Mutations in a minibinder against SurE

The target is the bacterial 5'-nucleotidase SurE: MKILVSNDDGIDSLGIQVLVETLKTIADVTVVAPLKEQSAMGHAITMKTPLRVIKYYKNGEFFGYAVDGTPADCVKMGIRNIMETPPNIVISGINHGSNTAVNTVYSGTVSAAREAAIMDVQAIAVSVTSHTATKFEYAAKICKLLAYKLLSEPLVRGTFLNVNVPDLDEKDVKGIVFTKQGKSKWDDIYEKRQDPYGRDYYWLTGNLVVSDVEPDTDQGAINNNYVSITPHHFDSTDYKTYEVIRNWKI

The starting minibinder is: MITREEWKKMNSEELKDEAMILLFELLEELKKYEEKNGDAEDSEEYRKIKAIRKKAFDYIFDNEEDEEELITALEKVQKALEEFSKQ

Structure prediction before any mutation:
Amino acid sequence: MKILVSNDDGIDSLGIQVLVETLKTIADVTVVAPLKEQSAMGHAITMKTPLRVIKYYKNGEFFGYAVDGTPADCVKMGIRNIMETPPNIVISGINHGSNTAVNTVYSGTVSAAREAAIMDVQAIAVSVTSHTATKFEYAAKICKLLAYKLLSEPLVRGTFLNVNVPDLDEKDVKGIVFTKQGKSKWDDIYEKRQDPYGRDYYWLTGNLVVSDVEPDTDQGAINNNYVSITPHHFDSTDYKTYEVIRNWKI
Amino acid sequence: MITREEWKKMNSEELKDEAMILLFELLEELKKYEEKNGDAEDSEEYRKIKAIRKKAFDYIFDNEEDEEELITALEKVQKALEEFSKQ
């Protein structure tokens, strides 16, 4: 089994280290990850500037490849250039901080998995819900089981899994729920301020309004101390709305 | 080839890891057989091996485990894998 591992937090993160250590018990692991953290970039690829790839070592031992690009760049570089044959699966994580509801749109962690799905490779994005998380072993164990499940029972092309794990000890997690992407939205504003020269500048402020409380949504499941596993597609077509508008006369 | 005594020395996590490795290898051999044989489901031996793999696969995800049953299934998987690799 060949696994390509990437992330959002950068190649030196604890989350990717724990993930790689866990996956190596069952697979050949290739790491291709950003040289430094790539927060809130969304699904971006680098087209107008060159990418650099360097070998990255931990304690004198080869760990993987660091790329001066986005998480999606790392997945594309891994599949197209670094690996001699395509991986069986791509796993992006483990992110510190959840990626649920509307936040999945902005996530580099999720975007790396989506890039793999675009390239016809089975994929998992995995996050732990706390930005200060230090315990990744349970999330890594879930990824190992899901990787094996996906290879045994492949999903439809263009599908990837988005996994959110509560920052709890394994014994305190209530179980695993297969979920829908939540509909929670930001109630945000730009706070206007002035610099010492009287020039306007703005801070984005506000709160995520959690409207999804049901345990069958990603946000609802993690708020109730469940692991959330959500199937995603890269195909953004709203097929229900397509059936409505296809009959329009314009 | 892993003996029964060697499997019994493994903790639950190690045993599941070995199961995943063996079952993935058998899945690849089953795919090769299917590619060579358009009517693979007509073979009683193919169906029997597929059933052995499925039983061991379902055990990995079962929260109520009988490790003796898993080890027995893995012995059959390991034997089936050896027989397939000779074809």
């Amino acid at each position: 089994m060949k696994i390509l591992v990437s992330n959002d937090d950068g190649i030196d993160s604890l989350g990717i280290q724990v993930l790689v250590e866990t996956l190596k018990t069952i697979a050949d692991v290739t790491v291709v990850a950003p040289l430094k953290e790539q927060s809130a970039m969304g699904h971006a690829i680098t087209m107008k500037t060159p990418l650099r790839v360097i070998k990255y070592y931990k304690n004198g031992e080869f760990f993987g490849y660091a790329v001066d690009g986005t998480p999606a760049d790392c997945v594309k570089m891994g599949i197209r250039n670094i690996m001699e044959t395509p991986p069986n699966i791509v796993i992006s994580g483990i992110n510190h901080g959840s990626n649920t509801a509307v936040n999945t749109v902005y996530s580099g962690t999720v975007s790396a998995a989506r890039e793999a799905a675009i390239m016809d490779v089975q994929a998992i994005a995995v996050s732990v819900t706390s930005h200060t998380a230090t315990k990744f072993e349970y999330a890594a164990k879930i990824c190992k089981l899901l990787a094996y499940k996906l290879l045994s029972e492949p999903l439809v092309r263009g599908t990837f899994l988005n996994v959110n794990v509560p920052d709890l000890d394994e014994k305190d997690v209530k179980g695993i729920v297969f979920t829908k992407q939540g509909k929670s939205k930001w109630d945000d504003i730009y706070e206007k301020r002035q610099d010492p020269y009287g020039r306007d500048y703005y801070w984005l402020t506000g709160n995520l309004v959690v409207s999804d409380v049901e345990p069958d949504t990603d946000q609802g499941a993690i708020n109730n101390n469940y692991v959330s596993i959500t199937p995603h597609h890269f195909d953004s077509t709203d097929y229900k709305t397509y059936e409505v508008i296809r009959n329009w006369k314009i | 080839m892993i003996t029964r005594e060697e499997w019994k020395k493994m903790n639950s996590e190690e045993l599941k890891d070995e199961a995943m490795i063996l079952l993935f290898e058998l899945l690849e051999e089953l795919k090769k057989y299917e590619e060579k044989n358009g009517d693979a489901e007509d073979s009683e031996e193919y169906r029997k091996i597929k059933a052995i793999r499925k039983k061991a696969f379902d055990y990995i995800f079962d929260n109520e485990e009988d490790e003796e049953e898993l080890i027995t299934a893995l012995e059959k998987v390991q034997k089936a894998l050896e027989e397939f690799s000779k074809q």

All structures and changes in binding described here come from computation, not measurement.

Mutant 1. What does p.Ile21His do in the binder's second helix? Prediction: it is expected to hurt greatly. Ile21 rests against the target's Ile26, whereas the histidine mutant cannot be placed reliably on the target. A polar ring probably suits this hydrophobic contact poorly. The starting design remains the running best.

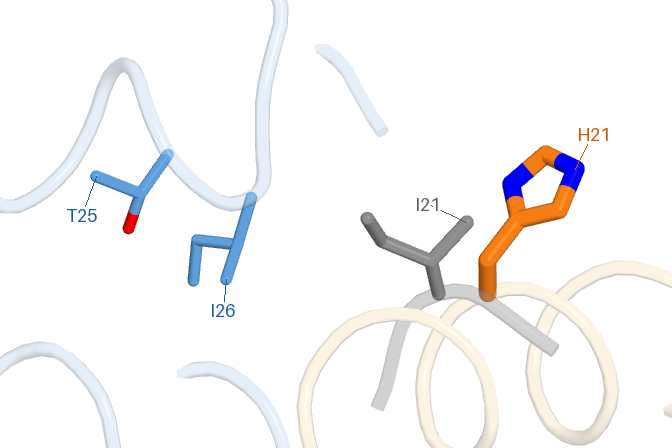
p.Ile21His beside target Thr25 and Ile26, with the old side chain gray, the new one orange and target residues blue. In every panel, a dashed line is a polar contact in that particular model; the text goes by what most predictions agree on, which may be fewer bonds.

Mutant 2. How does p.Arg53Phe fare in the third helix? Prediction: it is predicted to weaken binding, and is dropped. Arg53 only grazes the target's Tyr148 and Ser152, yet with phenylalanine the binding mode becomes uncertain. Such faint contacts do not explain the loss, though this position may prefer a polar residue.

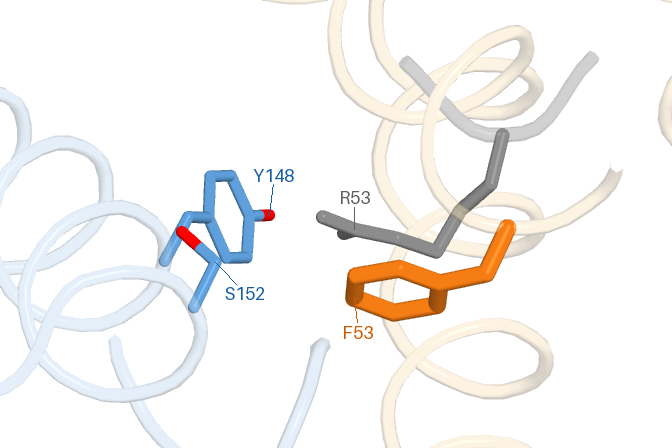
p.Arg53Phe near target Tyr148 and Ser152.

Mutant 3. What follows from shortening an acid in the second helix with p.Glu13Asp? Prediction: binding is expected to stay about the same, so Glu13 stays. Glutamate forms a salt bridge with the target's Lys141, which aspartate hardly reaches, and binder Leu27 loses its contact with target Ser152. A nearby negative charge may be enough.

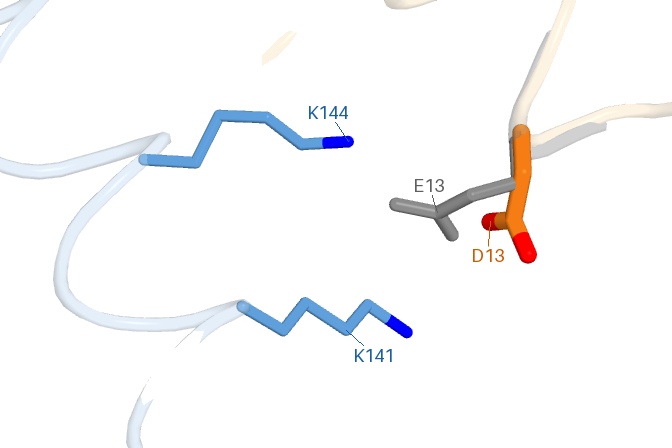
p.Glu13Asp near target Lys141 and Lys144.

Mutant 4. What about an aromatic ring there, p.Glu13Phe? Prediction: this mutant is predicted to bind far more weakly, and is set aside. Phenylalanine cannot form the salt bridge to target Lys141, and no dependable complex emerges. The contrast with aspartate suggests that charge matters more than exact length.

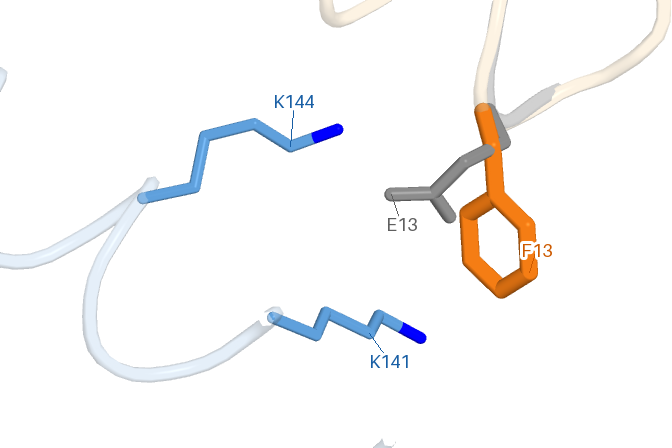
p.Glu13Phe, overlaid on the earlier design's pose, near target Lys141 and Lys144.

Mutant 5. What happens when p.Phe57Glu trades a ring for an acid in the third helix? Prediction: it is expected to help greatly, and becomes the running best. Phe57 lies against the target's Tyr148, Lys149, Ser152 and Glu153. Glutamate concentrates on Tyr148, packing against it and adding a hydrogen bond. This largely polar patch seems to reward a polar partner over broad hydrophobic coverage.

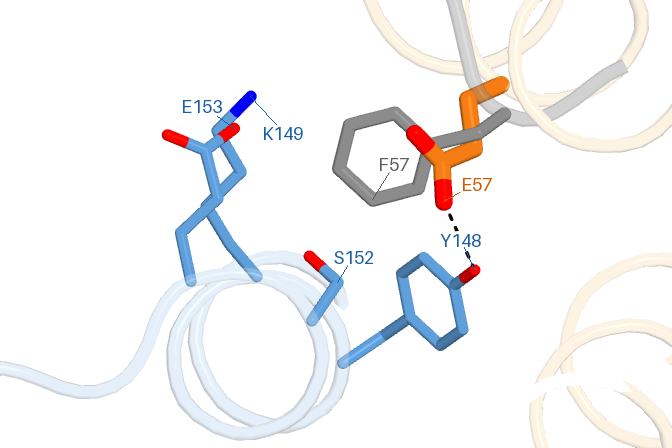
p.Phe57Glu with target Tyr148, Lys149, Ser152 and Glu153.

Mutant 6. What does p.Leu23Pro/p.Ile60Met do, with one mutation in each of these helices? Prediction: the pair is predicted to weaken binding sharply, and is discarded. Met60 packs on target Tyr148, where Ile60 only brushed target Leu145, but Pro23 nearly loses leucine's contact with Tyr148. Binder Glu57 also sits close to the like-charged target Glu153. Proline disrupts helices and is the likelier culprit, though neither mutation is tested alone.

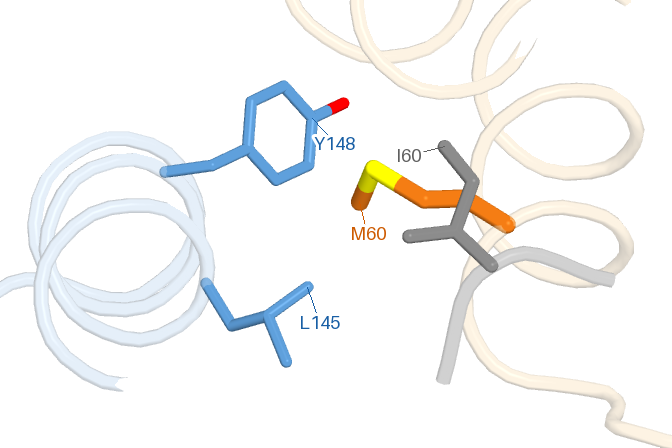
p.Ile60Met near target Leu145 and Tyr148.

Mutant 7. How does the second helix respond to p.Asp17Leu? Prediction: it is expected to hurt badly, so Asp17 stays. The aspartate hydrogen-bonds to the target's Thr25, packs on Ile26 and forms a salt bridge with Lys144. Leucine can make neither polar interaction, which probably explains why the mutant finds no convincing placement.

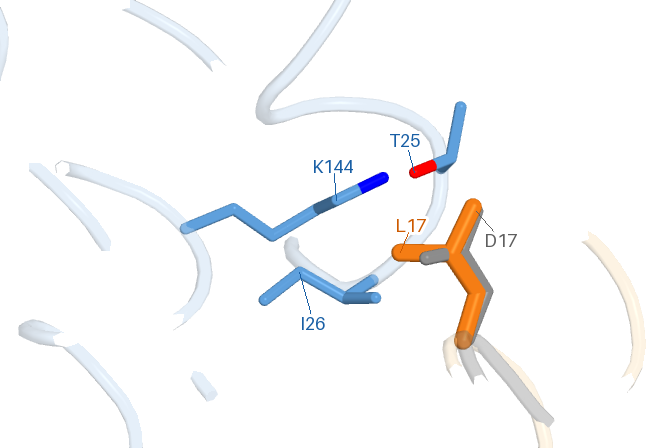
p.Asp17Leu, overlaid on the earlier design's pose, with target Thr25, Ile26 and Lys144.

Mutant 8. What if p.Glu57Ala trims position 57 to a methyl group? Prediction: the mutant is predicted to bind more weakly than the running best, which keeps Glu57. Alanine loses the hydrogen bond and most of the packing with target Tyr148. Glutamate therefore appears to contribute something of its own, beyond removing phenylalanine.

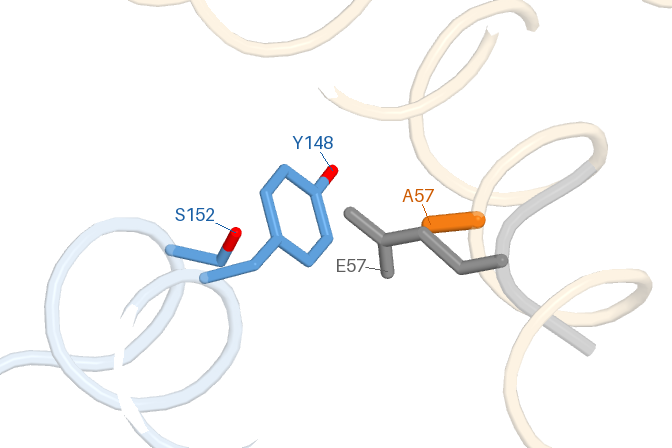
p.Glu57Ala near target Tyr148 and Ser152.

Mutant 9. Where does p.Glu13Leu leave the design? Prediction: it is expected to hurt severely, and is not kept. Leu13 has no lasting contact in place of the salt bridge to target Lys141, and the interface shifts. Binder Asp17 loses target Thr25 and Ile26, and binder Met20 also leaves Ile26. New contacts from the binder's Phe24 and Glu28 apparently cannot compensate, again pointing to a need for an acid at 13.

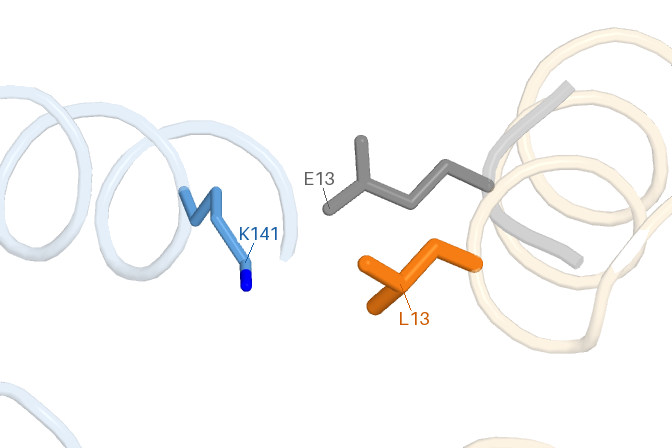
p.Glu13Leu near target Lys141.

Mutant 10. What comes of two smaller residues in the second helix, p.Leu23Ala/p.Phe24Ile? Prediction: little change in binding is expected, and the running best stands. Ala23 still packs on target Tyr148, and Ile24 keeps phenylalanine's contacts with target Met1, Tyr148 and Leu151, although binder Met20 loses target Leu145. Preserving most of the packing seems sufficient here.

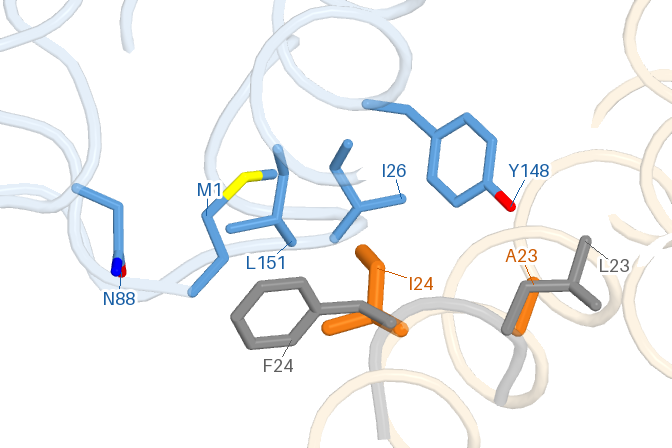
p.Leu23Ala/p.Phe24Ile with target Met1, Ile26, Asn88, Tyr148 and Leu151.

Mutant 11. And p.Met20Ile/p.Phe24Tyr, in the same helix? Prediction: the pair is predicted to strengthen binding, and both mutations enter the running best. Ile20 keeps methionine's packing on target Ile26 and Lys144 but gives up Leu145 and Tyr148. Tyr24 retains the ring's contacts with target Met1, Tyr148 and Leu151, while its hydroxyl allows a hydrogen bond to Asn88 in a target loop. That bond may help, but the two contributions cannot be separated.

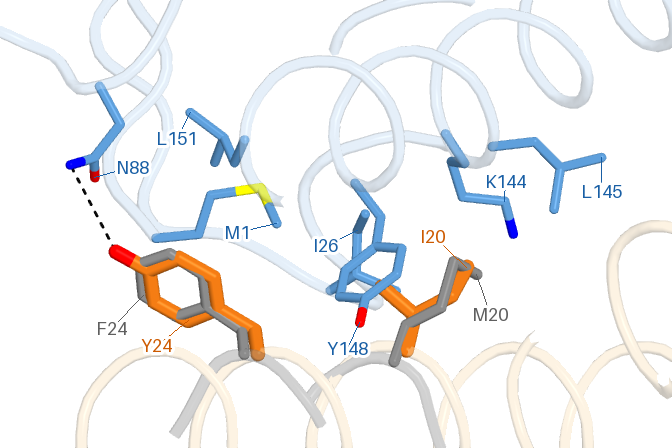
p.Met20Ile/p.Phe24Tyr with target Met1, Ile26, Asn88, Lys144, Leu145, Tyr148 and Leu151.

Mutant 12. What does swapping isomers with p.Ile60Leu do in the third helix? Prediction: the mutant is predicted to bind more tightly, and becomes the running best. Ile60 scarcely meets the target's Leu145, whereas Leu60 packs against it. Leucine branches farther from the backbone, which plausibly puts its bulk within reach of this hydrophobic partner.

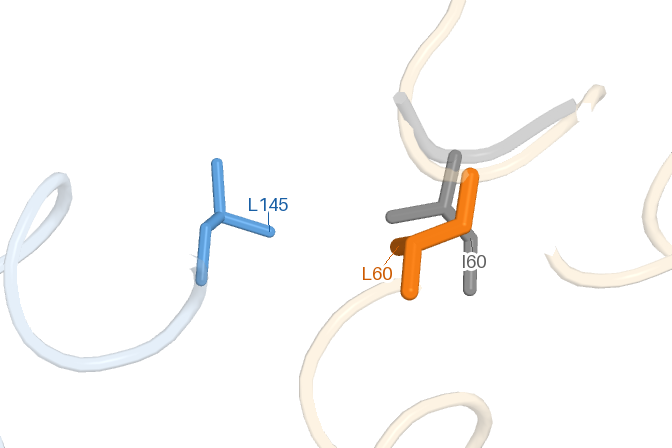
p.Ile60Leu beside target Leu145.

Mutant 13. How does a polar ring fare at position 53, in p.Arg53His? Prediction: it is expected neither to help nor to hurt, so Arg53 stays. Histidine replaces arginine's glancing contacts with a hydrogen bond to target Tyr148, and binder Glu57 gains one to target Ser152. Extra hydrogen bonds need not bring a net gain, perhaps because they replace bonds to water.

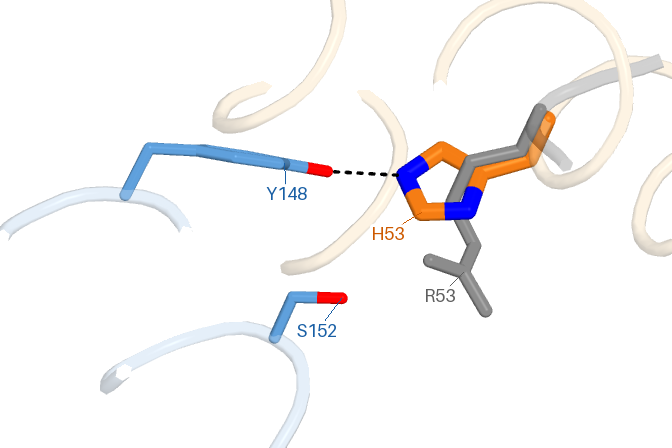
p.Arg53His near target Tyr148 and Ser152.

Mutant 14. What about another isomer swap, p.Leu23Ile? Prediction: it is predicted to weaken binding greatly, and is dropped. Position 23 still packs on target Tyr148, to which binder Arg53 gains a hydrogen bond. However, the binder's Ile20, Leu27 and Leu60 lose their packing on the target's Lys144, Leu151 and Leu145, respectively. Branching next to the backbone may alter how the helices sit.

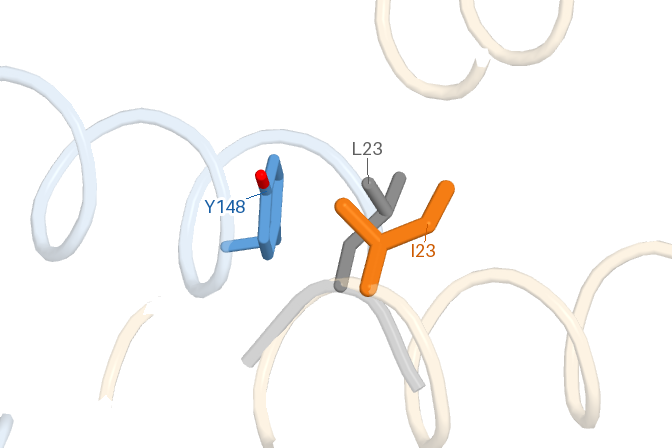
p.Leu23Ile beside target Tyr148.

Mutant 15. What does an acid do in that place, with p.Leu23Glu? Prediction: it is expected to hurt, so Leu23 stays. Glu23 keeps the packing on target Tyr148 and hydrogen-bonds to it, as does binder Arg53. Binder Glu57 loses its own bond to that tyrosine and pairs with target Lys149, which also has the binder's like-charged Lys54 nearby. The new acid may disturb a better polar arrangement.

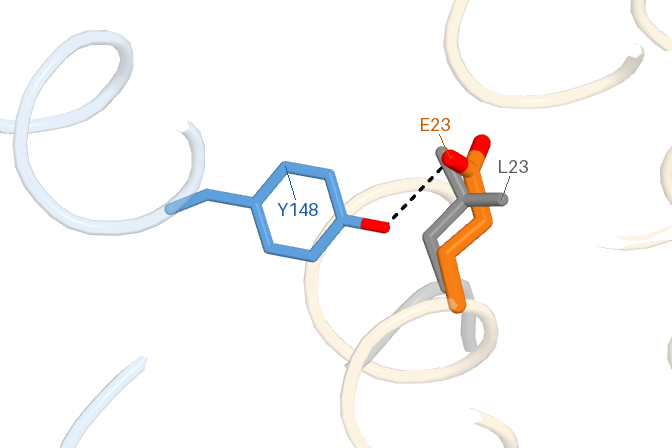
p.Leu23Glu beside target Tyr148.

Mutant 16. What follows from p.Lys31Arg/p.Asn63Asp, in the second helix and a loop? Prediction: binding is expected to be essentially unchanged, and neither mutation is kept. Arg31 hydrogen-bonds to the backbone of target Leu151, a residue that lysine only skims, while position 63 makes no sustained contact either way. Binder Arg53 bonds to target Tyr148, and target Lys149 gains a salt bridge with binder Glu57 but lies near binder Lys54. These effects may be small or may cancel.

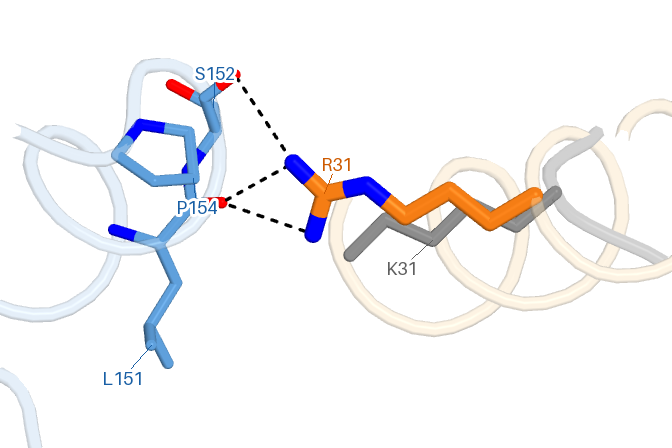
p.Lys31Arg near target Leu151, Ser152 and Pro154.

Mutant 17. How do two isoleucines, p.Arg53Ile/p.Phe61Ile, fare in the third helix? Prediction: the mutant is predicted to bind more weakly, and is set aside. Phe61 spans the target's Leu145, Tyr148 and Lys149, whereas Ile61 only brushes Leu145. Ile53, like arginine, makes little contact. Binder Tyr24 loses target Tyr148, and binder Leu27 moves from target Leu151 to Tyr148. Losing the ring is a plausible cause, but a hydrophobic residue at 53 may share the blame.

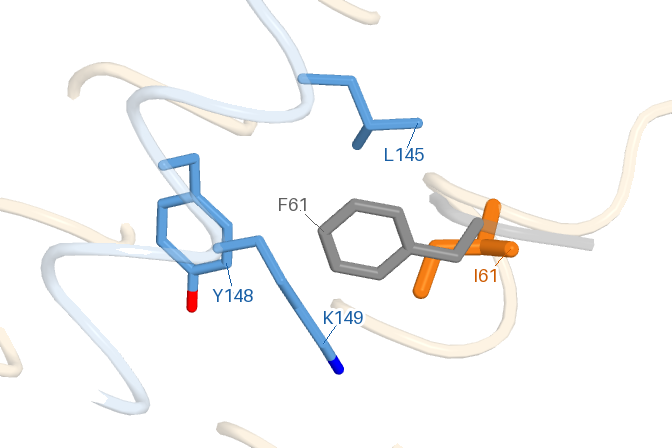
p.Phe61Ile near target Leu145, Tyr148 and Lys149.

Mutant 18. What does reversing a charge with p.Glu83Lys do in the fourth helix? Prediction: no appreciable change in binding is expected, and Glu83 stays. Neither side chain makes a persistent contact with the target, which probably explains the indifference.

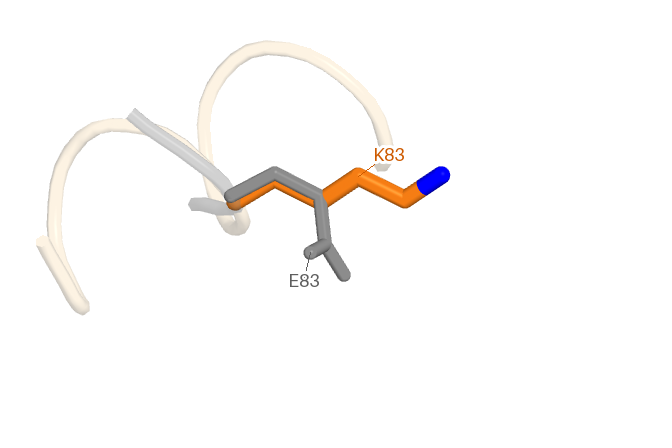
p.Glu83Lys, with no target residue close enough to be drawn.

The best design overall is mutant 12, which carries p.Met20Ile/p.Phe24Tyr/p.Phe57Glu/p.Ile60Leu. Its interface is modelled with confidence, and it is predicted to bind far more tightly than the starting design.

Its sequence is: MITREEWKKMNSEELKDEAIILLYELLEELKKYEEKNGDAEDSEEYRKIKAIRKKAEDYLFDNEEDEEELITALEKVQKALEEFSKQ

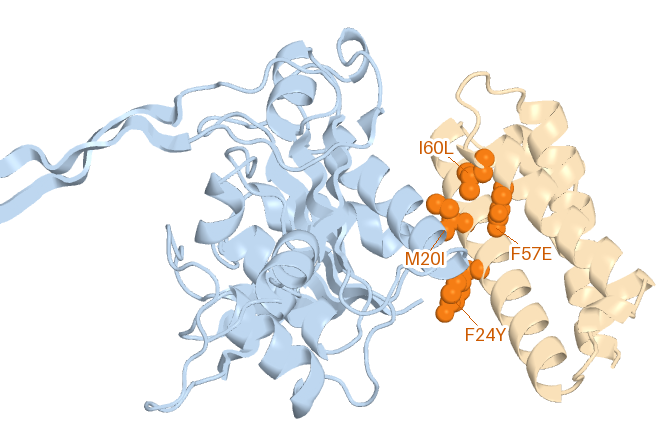
The final complex, with the target pale blue, the binder pale orange and side chains that differ from the start as orange spheres.

What does this target want from a binder? The predictions favor acids at binder positions 13 and 17, facing the target's Lys141 and Lys144, with Asp17 also bonding to Thr25. They favor hydrophobic packing alongside: binder Ile20 and Ile21 on target Ile26, Leu23 on target Tyr148, Leu27 on target Leu151 and Ser152, and Tyr24 on target Met1, Tyr148 and Leu151. The bond from Tyr24 to target Asn88 is absent from the final model, so it is a less certain requirement. In the binder's third helix, they favor Glu57 hydrogen-bonding to target Tyr148, Leu60 against target Leu145, and probably the broad ring of Phe61 and a polar residue at 53.

The predictions argue against hydrophobic residues at binder positions 13, 17 and 53, histidine at 21, phenylalanine or alanine at 57, and isoleucine, glutamate or probably proline at 23. An added hydrogen bond is not enough for a predicted gain, and appears worthwhile only when the surrounding packing and charge pairing are preserved.